Student: Which surface of the target does this binder cover?

Tutor: The target is a DUF5076 domain-containing protein from Brevundimonas. The 94-residue minibinder pairs with one of its strands and covers the flanking loops and part of a helix. Every structure and outcome here reflects a computed view of the interface rather than a lab measurement.

Student: The target sequence is: MSHPYALPEPDGIATAATDGSVLELTRVWIGPNGPSILCRPAYEDPRAMGEMLAELCWHFAHAYEQRGGVTHRDALEALKAGWSQGQANGEAAALKRAAQ

The starting binder is: LKVTKKEDSVPVPLTPEDREELRRIARAILASSKDSYVRFQARVMEGFADYADEVELYEDGDFYVFILYYPAPNGNGGIVFDFPRSLPALRVLQ

Backbone model:
């Protein structure tokens, strides 16, 4: 059963190959205790995954531009700043876990 | 490690014995499979055996699905692994 706020499956996925060549990479939900994130590391080369993540940011920047009040470029720069903060948060969490 | 049906699956805490079993399974997959994606998944799962706190393990069609959960900076995260049930290394789960 799907949650009412789950995104629909993209067109064509229901009939796509089932041999492992078409894969859902991630599910991301926001919630009161922070995001819930499932990942499938289907790209063996992390650079390829990084390119996909950057394109995802492009899509969100486009959405923020269409919402109004910010250009695509400014939205993308804000997303990049958020990316940098998220990486710093991850490093801090890893250092804290290692010290325990 | 206990395999459930997909609809009954919930995360359960990893015991030290479960962590060792995950590593053993991953190593058995690496010893017996030539499929590069299967091998890549097995290497990642082996690495996550000590890092994760909880696991789900269930059947979904022709696959065993492992989800290893871990704390994240702002919430939680999980890594999903799909292995064909037909793999010889996975007979221990049957």
């Amino acid at each position: 059963m799907s949650h009412p706020y789950a995104l629909p499956e993209p067109d064509g996925i229901a009939t796509a190959a089932t041999d492992g060549s078409v894969l859902e990479l991630t599910r991301v939900w926001i919630g009161p205790n922070g995001p819930s994130i499932l990942c499938r590391p289907a790209y063996e080369d992390p650079r390829a995954m990084g390119e996909m993540l950057a394109e995802l940011c492009w899509h969100f920047a486009h959405a923020y531009e269409q919402r109004g009040g910010v250009t695509h470029r400014d939205a993308l720069e804000a997303l990049k700043a958020g990316w940098s903060q998220g990486q710093a948060n991850g490093e801090a969490a890893a250092l804290k876990r290692a010290a325990q | 490690l206990k395999v459930t049906k997909k609809e009954d699956s919930v995360p359960v805490p990893l015991t030290p014995e479960d962590r060792e079993e995950l590593r053993r399974i991953a190593r058995a997959i690496l010893a017996s499979s030539k499929d590069s994606y299967v091998r890549f998944q097995a290497r990642v799962m082996e690495g996550f055996a000590d890092y994760a706190d909880e696991v789900e393990l269930y059947e979904d069609g022709d696959f065993y699905v492992f989800i290893l959960y871990y704390p994240a900076p702002n919430g939680n995260g999980g890594i999903v692994f799909d292995f064909p049930r037909s793999l010889p290394a996975l007979r221990v789960l049957q």

Step 1 makes F40Q and P73E. Binder F40, in helix 2, rests against target P41 and E44, and loop residue P73 against target N89 and A93. Do they undermine the starting design?

Tutor: Yes, severely: the prediction finds no reliable bound arrangement. Losing either ring could be responsible.

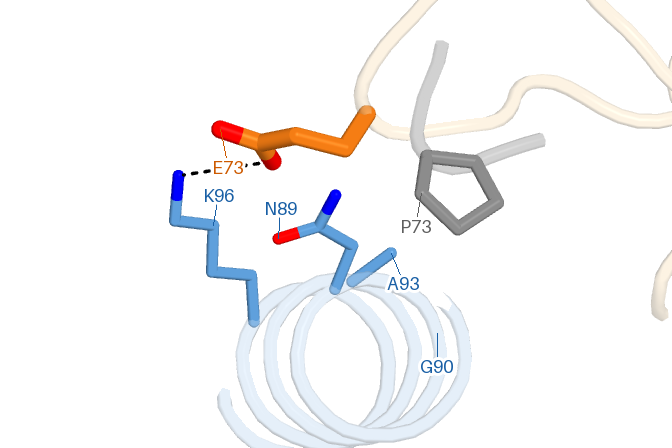
P73E near target N89, G90, A93 and K96, with the old side chain gray, the new orange and the target blue. Throughout, dashed lines are the polar contacts of just the one model drawn; only those that persist from model to model count as bonds in the text.

Student: Step 2 makes Y37F and F40Y in helix 2, where Y37 touches target L23 and A42, and F40 target P41 and E44. Can I order it without losing binding?

Tutor: Yes, predicted binding holds steady. Both rings keep their partners, and Y40 adds a hydrogen bond to the target's P41 backbone without evident benefit. The starting design remains the current lead.

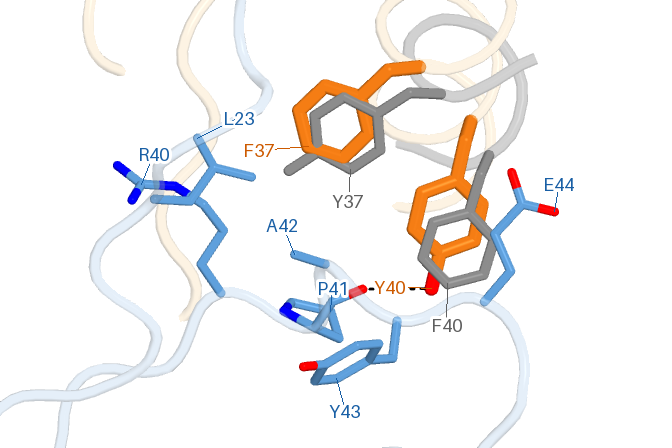
Y37F and F40Y with target L23, P41, A42 and E44.

Student: Step 3 is I79L in strand 3, where isoleucine contacts target P41. Does it compromise binding?

Tutor: No, it's a predicted improvement and becomes the current lead. Leucine lies against target C39 instead; perhaps branching farther from the backbone fits better beside the paired strands.

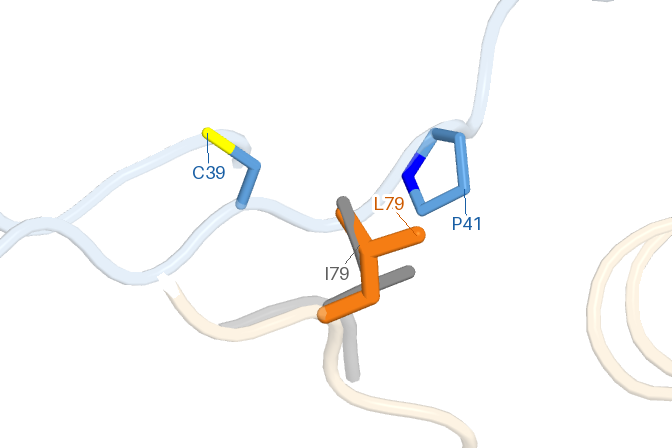
I79L with target C39 and P41.

Student: Step 4 is Y51F in helix 2. The tyrosine's backbone hydrogen-bonds to target R97. Does the mutation hurt binding?

Tutor: No, modelled binding is essentially unchanged. F51 keeps that bond and leans on R97, so the hydroxyl seems dispensable. Ties aren't carried forward.

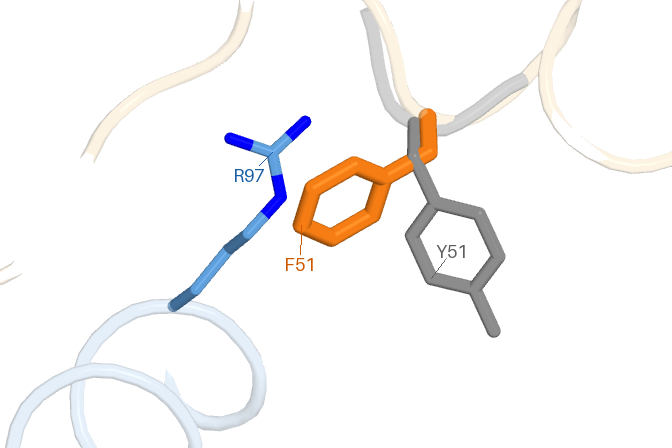
Y51F beside target R97.

Student: Step 5 is G78I. This strand 3 glycine pairs its backbone with target I37 and C39. How does affinity change?

Tutor: It's predicted to fall sharply, with no convincing complex. A branched side chain probably crowds the target strand where glycine allows a close approach.

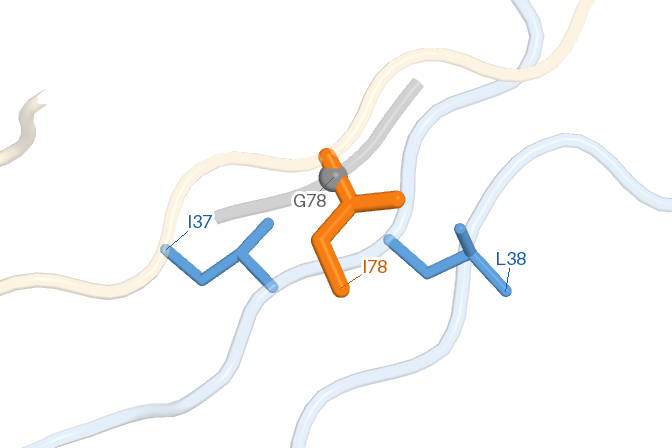
G78I with target I37 and L38.

Student: Step 6, Y37K, removes the ring lying on target L23 and A42. Does that undermine the current lead?

Tutor: No, it keeps pace in the prediction. Lysine only grazes target G20, while binder F81 settles against target P41. The ring appears nonessential.

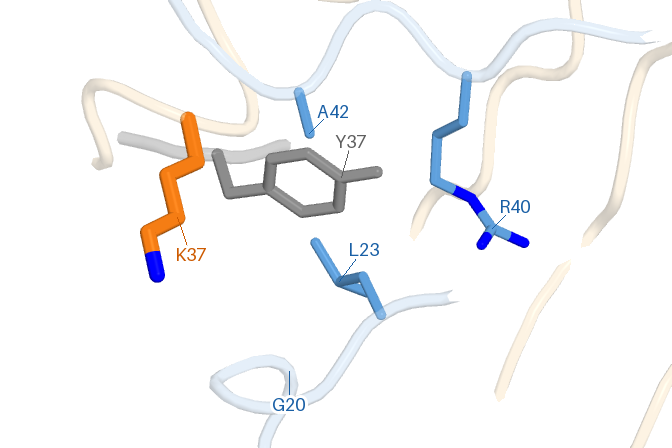
Y37K with target G20, L23, R40 and A42.

Student: Step 7 combines Y37R, again at target L23 and A42, with N74E, whose loop asparagine touches target P35. Is it safe to order?

Tutor: Yes, binding is expected to hold, though not improve. R37 reaches target L23, E74 brushes target N33, G34, P35 and N89, and binder F81 again meets target P41. Both sites seem to tolerate charge.

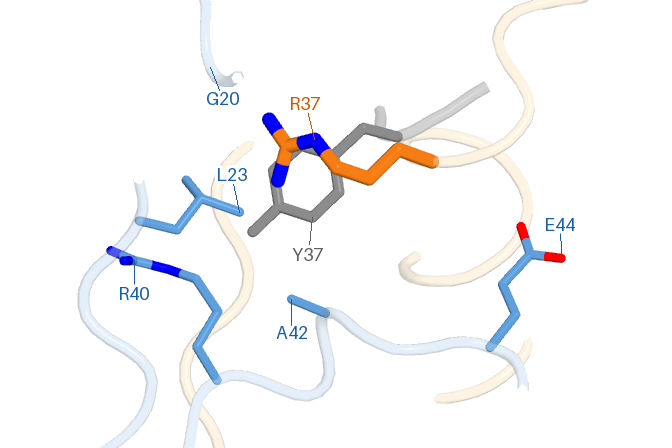
Y37R with target G20, L23, R40, A42 and E44.

Student: Step 8 makes Y69F in strand 2 and F81T in strand 3. The old rings only skim target L38 and P41, respectively. Is binding compromised?

Tutor: Yes, predicted binding weakens. F69 still skims target L38, and T81 has no lasting contact, though binder V44 and L79 now meet target P41. Losing the F81 ring may loosen the binder's own packing, but neither mutation is tested alone.

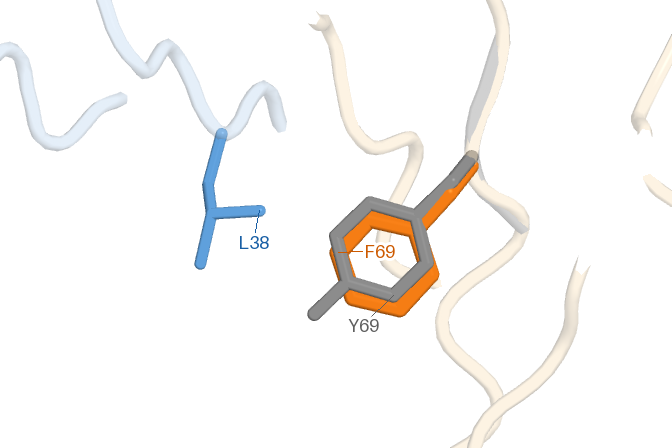
Y69F beside target L38.

Student: Step 9 pairs Y37W, at target L23 and A42, with D53F, replacing strand 1's salt bridge to target R97. Does it hurt?

Tutor: Yes, modelled binding suffers badly. W37 adds target R40, but F53 makes no stable contact. Binder Y51 trades its backbone bond to target R97 for a side-chain one, and binder N76 unpairs from target P35 and I37. The lost bridge and frayed pairing are plausible causes, though tryptophan may contribute.

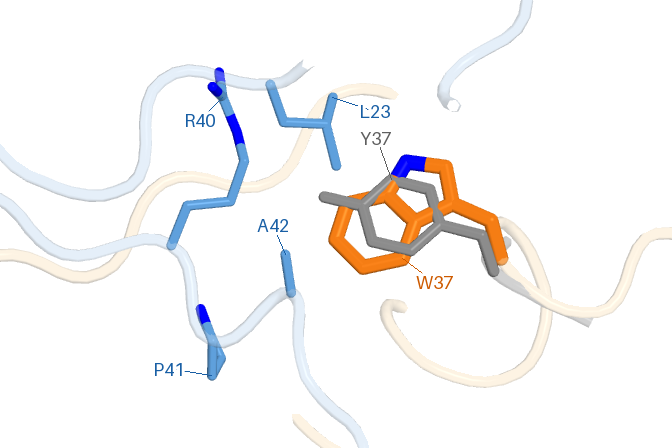
Y37W with target L23, R40, P41 and A42.

Student: Step 10 is N76Y, where strand 3 bonds to the backbone of target P35 and I37. What happens to affinity?

Tutor: It's predicted to stay about the same. Tyrosine preserves those bonds, presumably because they depend on the main chain.

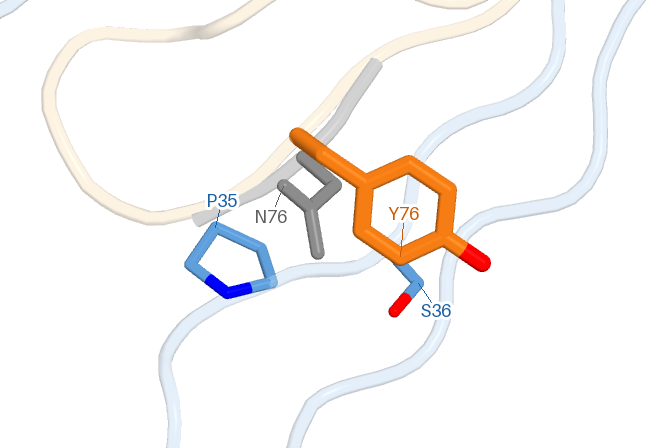
N76Y with target P35 and S36.

Student: Step 11, D82Y, replaces strand 3's salt bridge to target R40. Does it undermine the current lead?

Tutor: Yes, the prediction worsens. Tyrosine lies against R40, but a neutral ring apparently cannot replace the attraction between opposite charges.

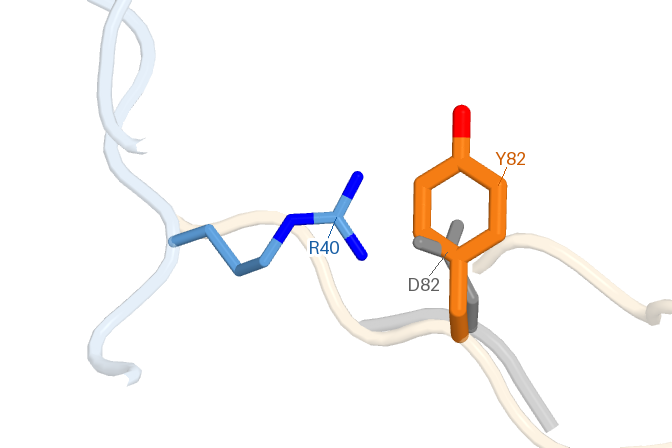
D82Y beside target R40.

Student: Step 12 is L79F, changing the leucine that touches target C39. Can I order it without worry?

Tutor: Yes, expected binding is level, so leucine stays. F79 spans target C39, R40 and P41. Binder V44 also reaches target P41, and binder Y37 leaves target A42 to hydrogen-bond with that proline's backbone. A wider footprint need not mean a better fit.

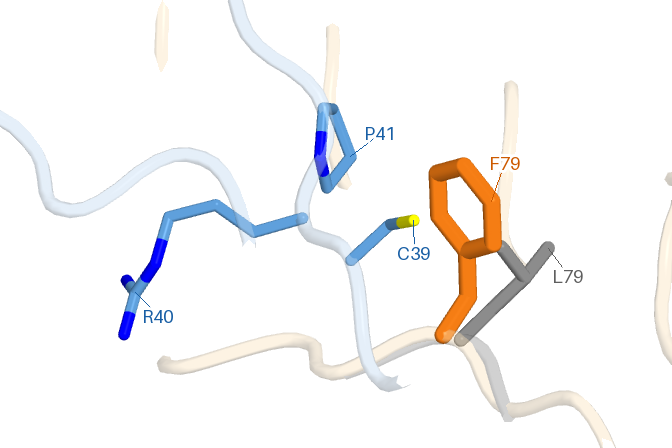
L79F with target C39, R40 and P41.

Student: Step 13 combines Y37W, at target L23 and A42, with V80L. That strand 3 valine touches target L38 and pairs with C39. Does this compromise binding?

Tutor: Yes, computed binding drops. L80 keeps valine's contacts, but W37 loses target L23 and binder F40 loses target E44. Both designs with W37 fare poorly, suggesting awkward bulk, although each carries another mutation.

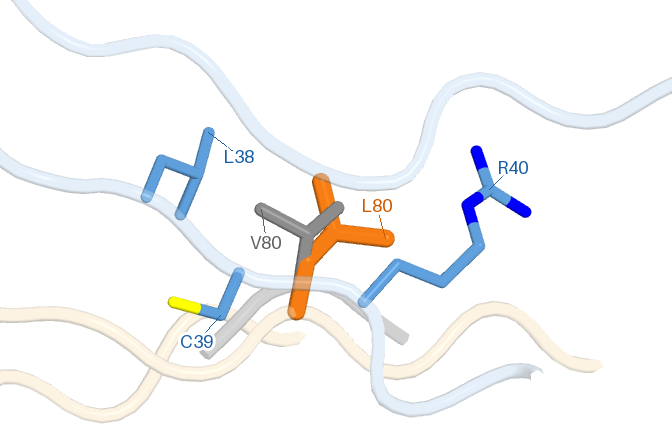
V80L with target L38, C39 and R40.

Student: Step 14 is P71Y in strand 2, where proline rests on target R97. Does it hurt binding?

Tutor: Yes, according to the prediction. The Y71 backbone and binder Y51 hydrogen-bond to R97, but the binder's loop slides from target P35 and N89 toward A93 and K96, and binder Y37 loses target L23. Proline's rigidity probably helps position that loop.

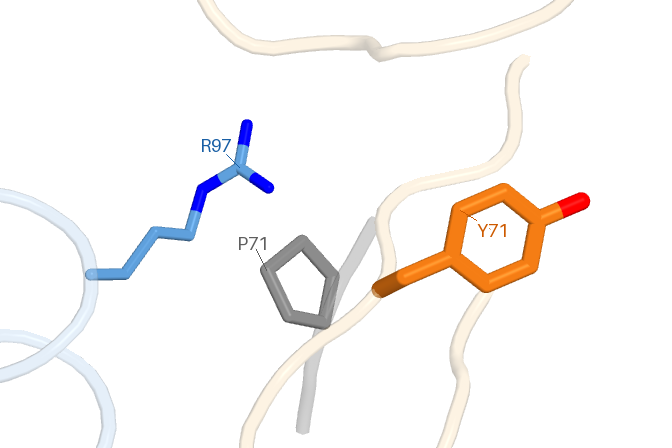
P71Y beside target R97.

Student: Step 15 is N74R, at the loop position touching target P35. How does affinity change?

Tutor: Predicted affinity rises, and N74R joins I79L in the current lead. Arginine also touches P35, so the contacts don't explain the gain. Its longer chain may cover the proline better.

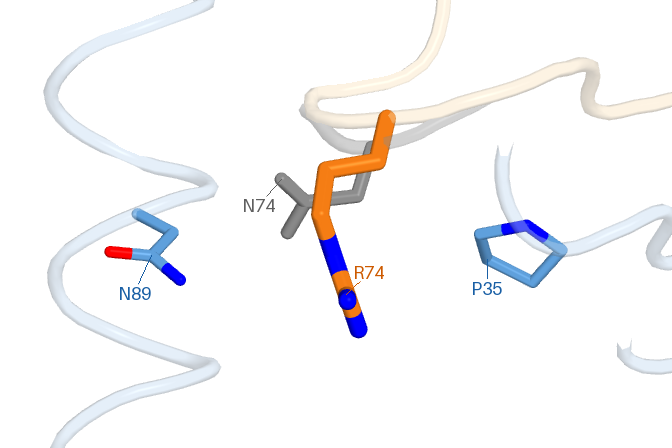
N74R with target P35 and N89.

Student: Step 16 is G78L, at the glycine paired with target I37 and C39. Does it undermine the current lead?

Tutor: Yes, the prediction is far worse. Leucine keeps the backbone bonds and even adds contact with target I37 and L38, but accommodating it probably strains the pairing.

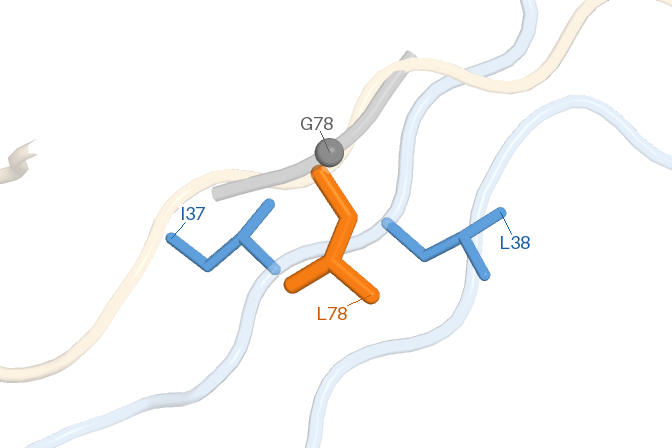
G78L with target I37 and L38.

Student: Step 17 makes V80I, at target L38 and C39, and D82E, at the bridge to target R40. Can I order it without losing binding?

Tutor: No, predicted binding drops steeply. The bridge and backbone pairing survive, while I80 shifts from target L38 to R40. Binder N76 meets target S36, and binder R19 approaches the like-charged target R97. Losing L38 or lengthening the acid may spoil the geometry, but the contacts hardly explain so large a fall.

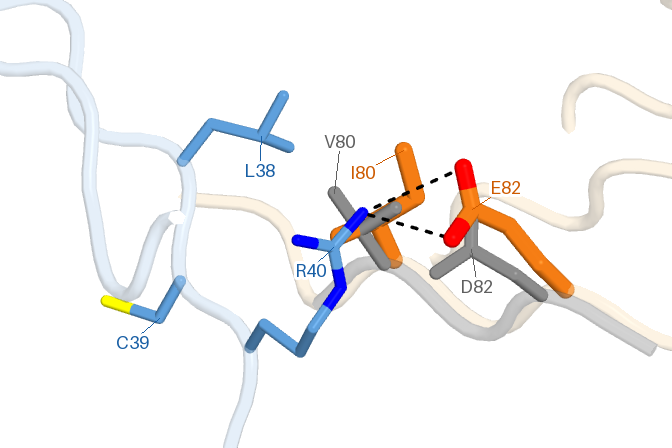
V80I and D82E with target L38, C39 and R40.

Student: Step 18 makes F40H and V80Y. F40 now touches target P41, Y43 and E44, and V80 target L38 and C39. Is binding compromised?

Tutor: No, it's a predicted improvement, and both enter the current lead. H40 hydrogen-bonds to the backbone of target P41 and Y43, which phenylalanine's ring cannot do. Y80 keeps the pairing and covers target L38 and R40. Either could explain the gain, which comes despite binder P71 leaving target R97 and binder R19 nearing it.

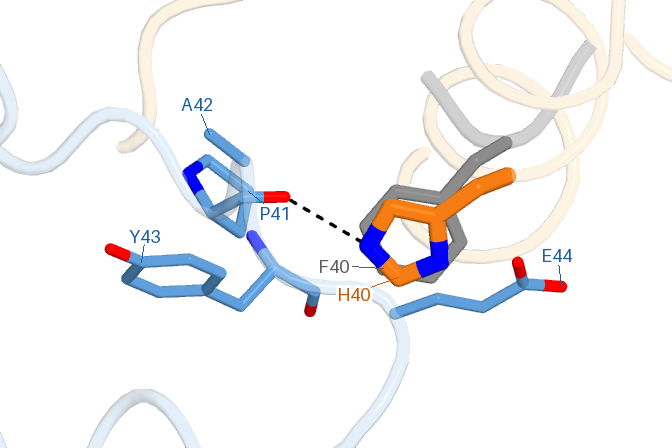
F40H with target P41, A42, Y43 and E44.

Student: Step 19 combines P73N, whose proline lies on target N89, G90 and A93, with G78L, opposite target I37 and C39. Does it hurt?

Tutor: Yes, greatly: no dependable complex is predicted. G78L is damaging alone and may suffice, though both designs replacing P73 lack a clear bound arrangement.

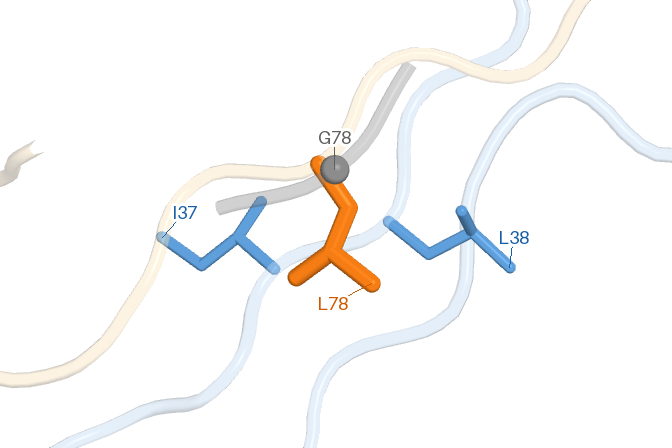
G78L beside target I37 and L38.

Student: Which design comes out best?

Tutor: The one carrying F40H, N74R, I79L and V80Y, predicted to bind far better than the start, with a confidently modelled interface: LKVTKKEDSVPVPLTPEDREELRRIARAILASSKDSYVRHQARVMEGFADYADEVELYEDGDFYVFILYYPAPRGNGGLYFDFPRSLPALRVLQ

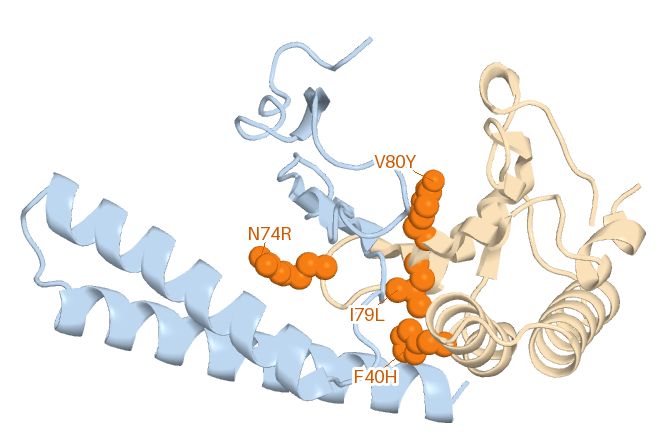
The final complex, target pale blue and binder pale orange, with the changed side chains as orange spheres.

Student: So what does this target want from a binder?

Tutor: The predictions favor a strand pairing with target P35, I37 and C39 through binder positions 76, 78 and 80. Position 76 tolerates a ring, whereas 78 does best as glycine. Leucine suits 79, and aspartate at 82 answers target R40. Tyrosine at 80, covering target L38 and R40, is favored together with histidine at 40, which bonds to the following target loop. Binder Q41 also bonds to that loop's backbone, and binder R43 bridges to target E44.

Near the target helix, the predictions favor arginine at 74 and proline at 71. They less certainly support keeping binder P73, D53 opposite target R97, and F81 on target P41, since these change only alongside other mutations. Position 37 is permissive, with tryptophan suspect. The clearest things to avoid are bulk at 78 and trading the acid at 82 or the proline at 71 for an aromatic ring.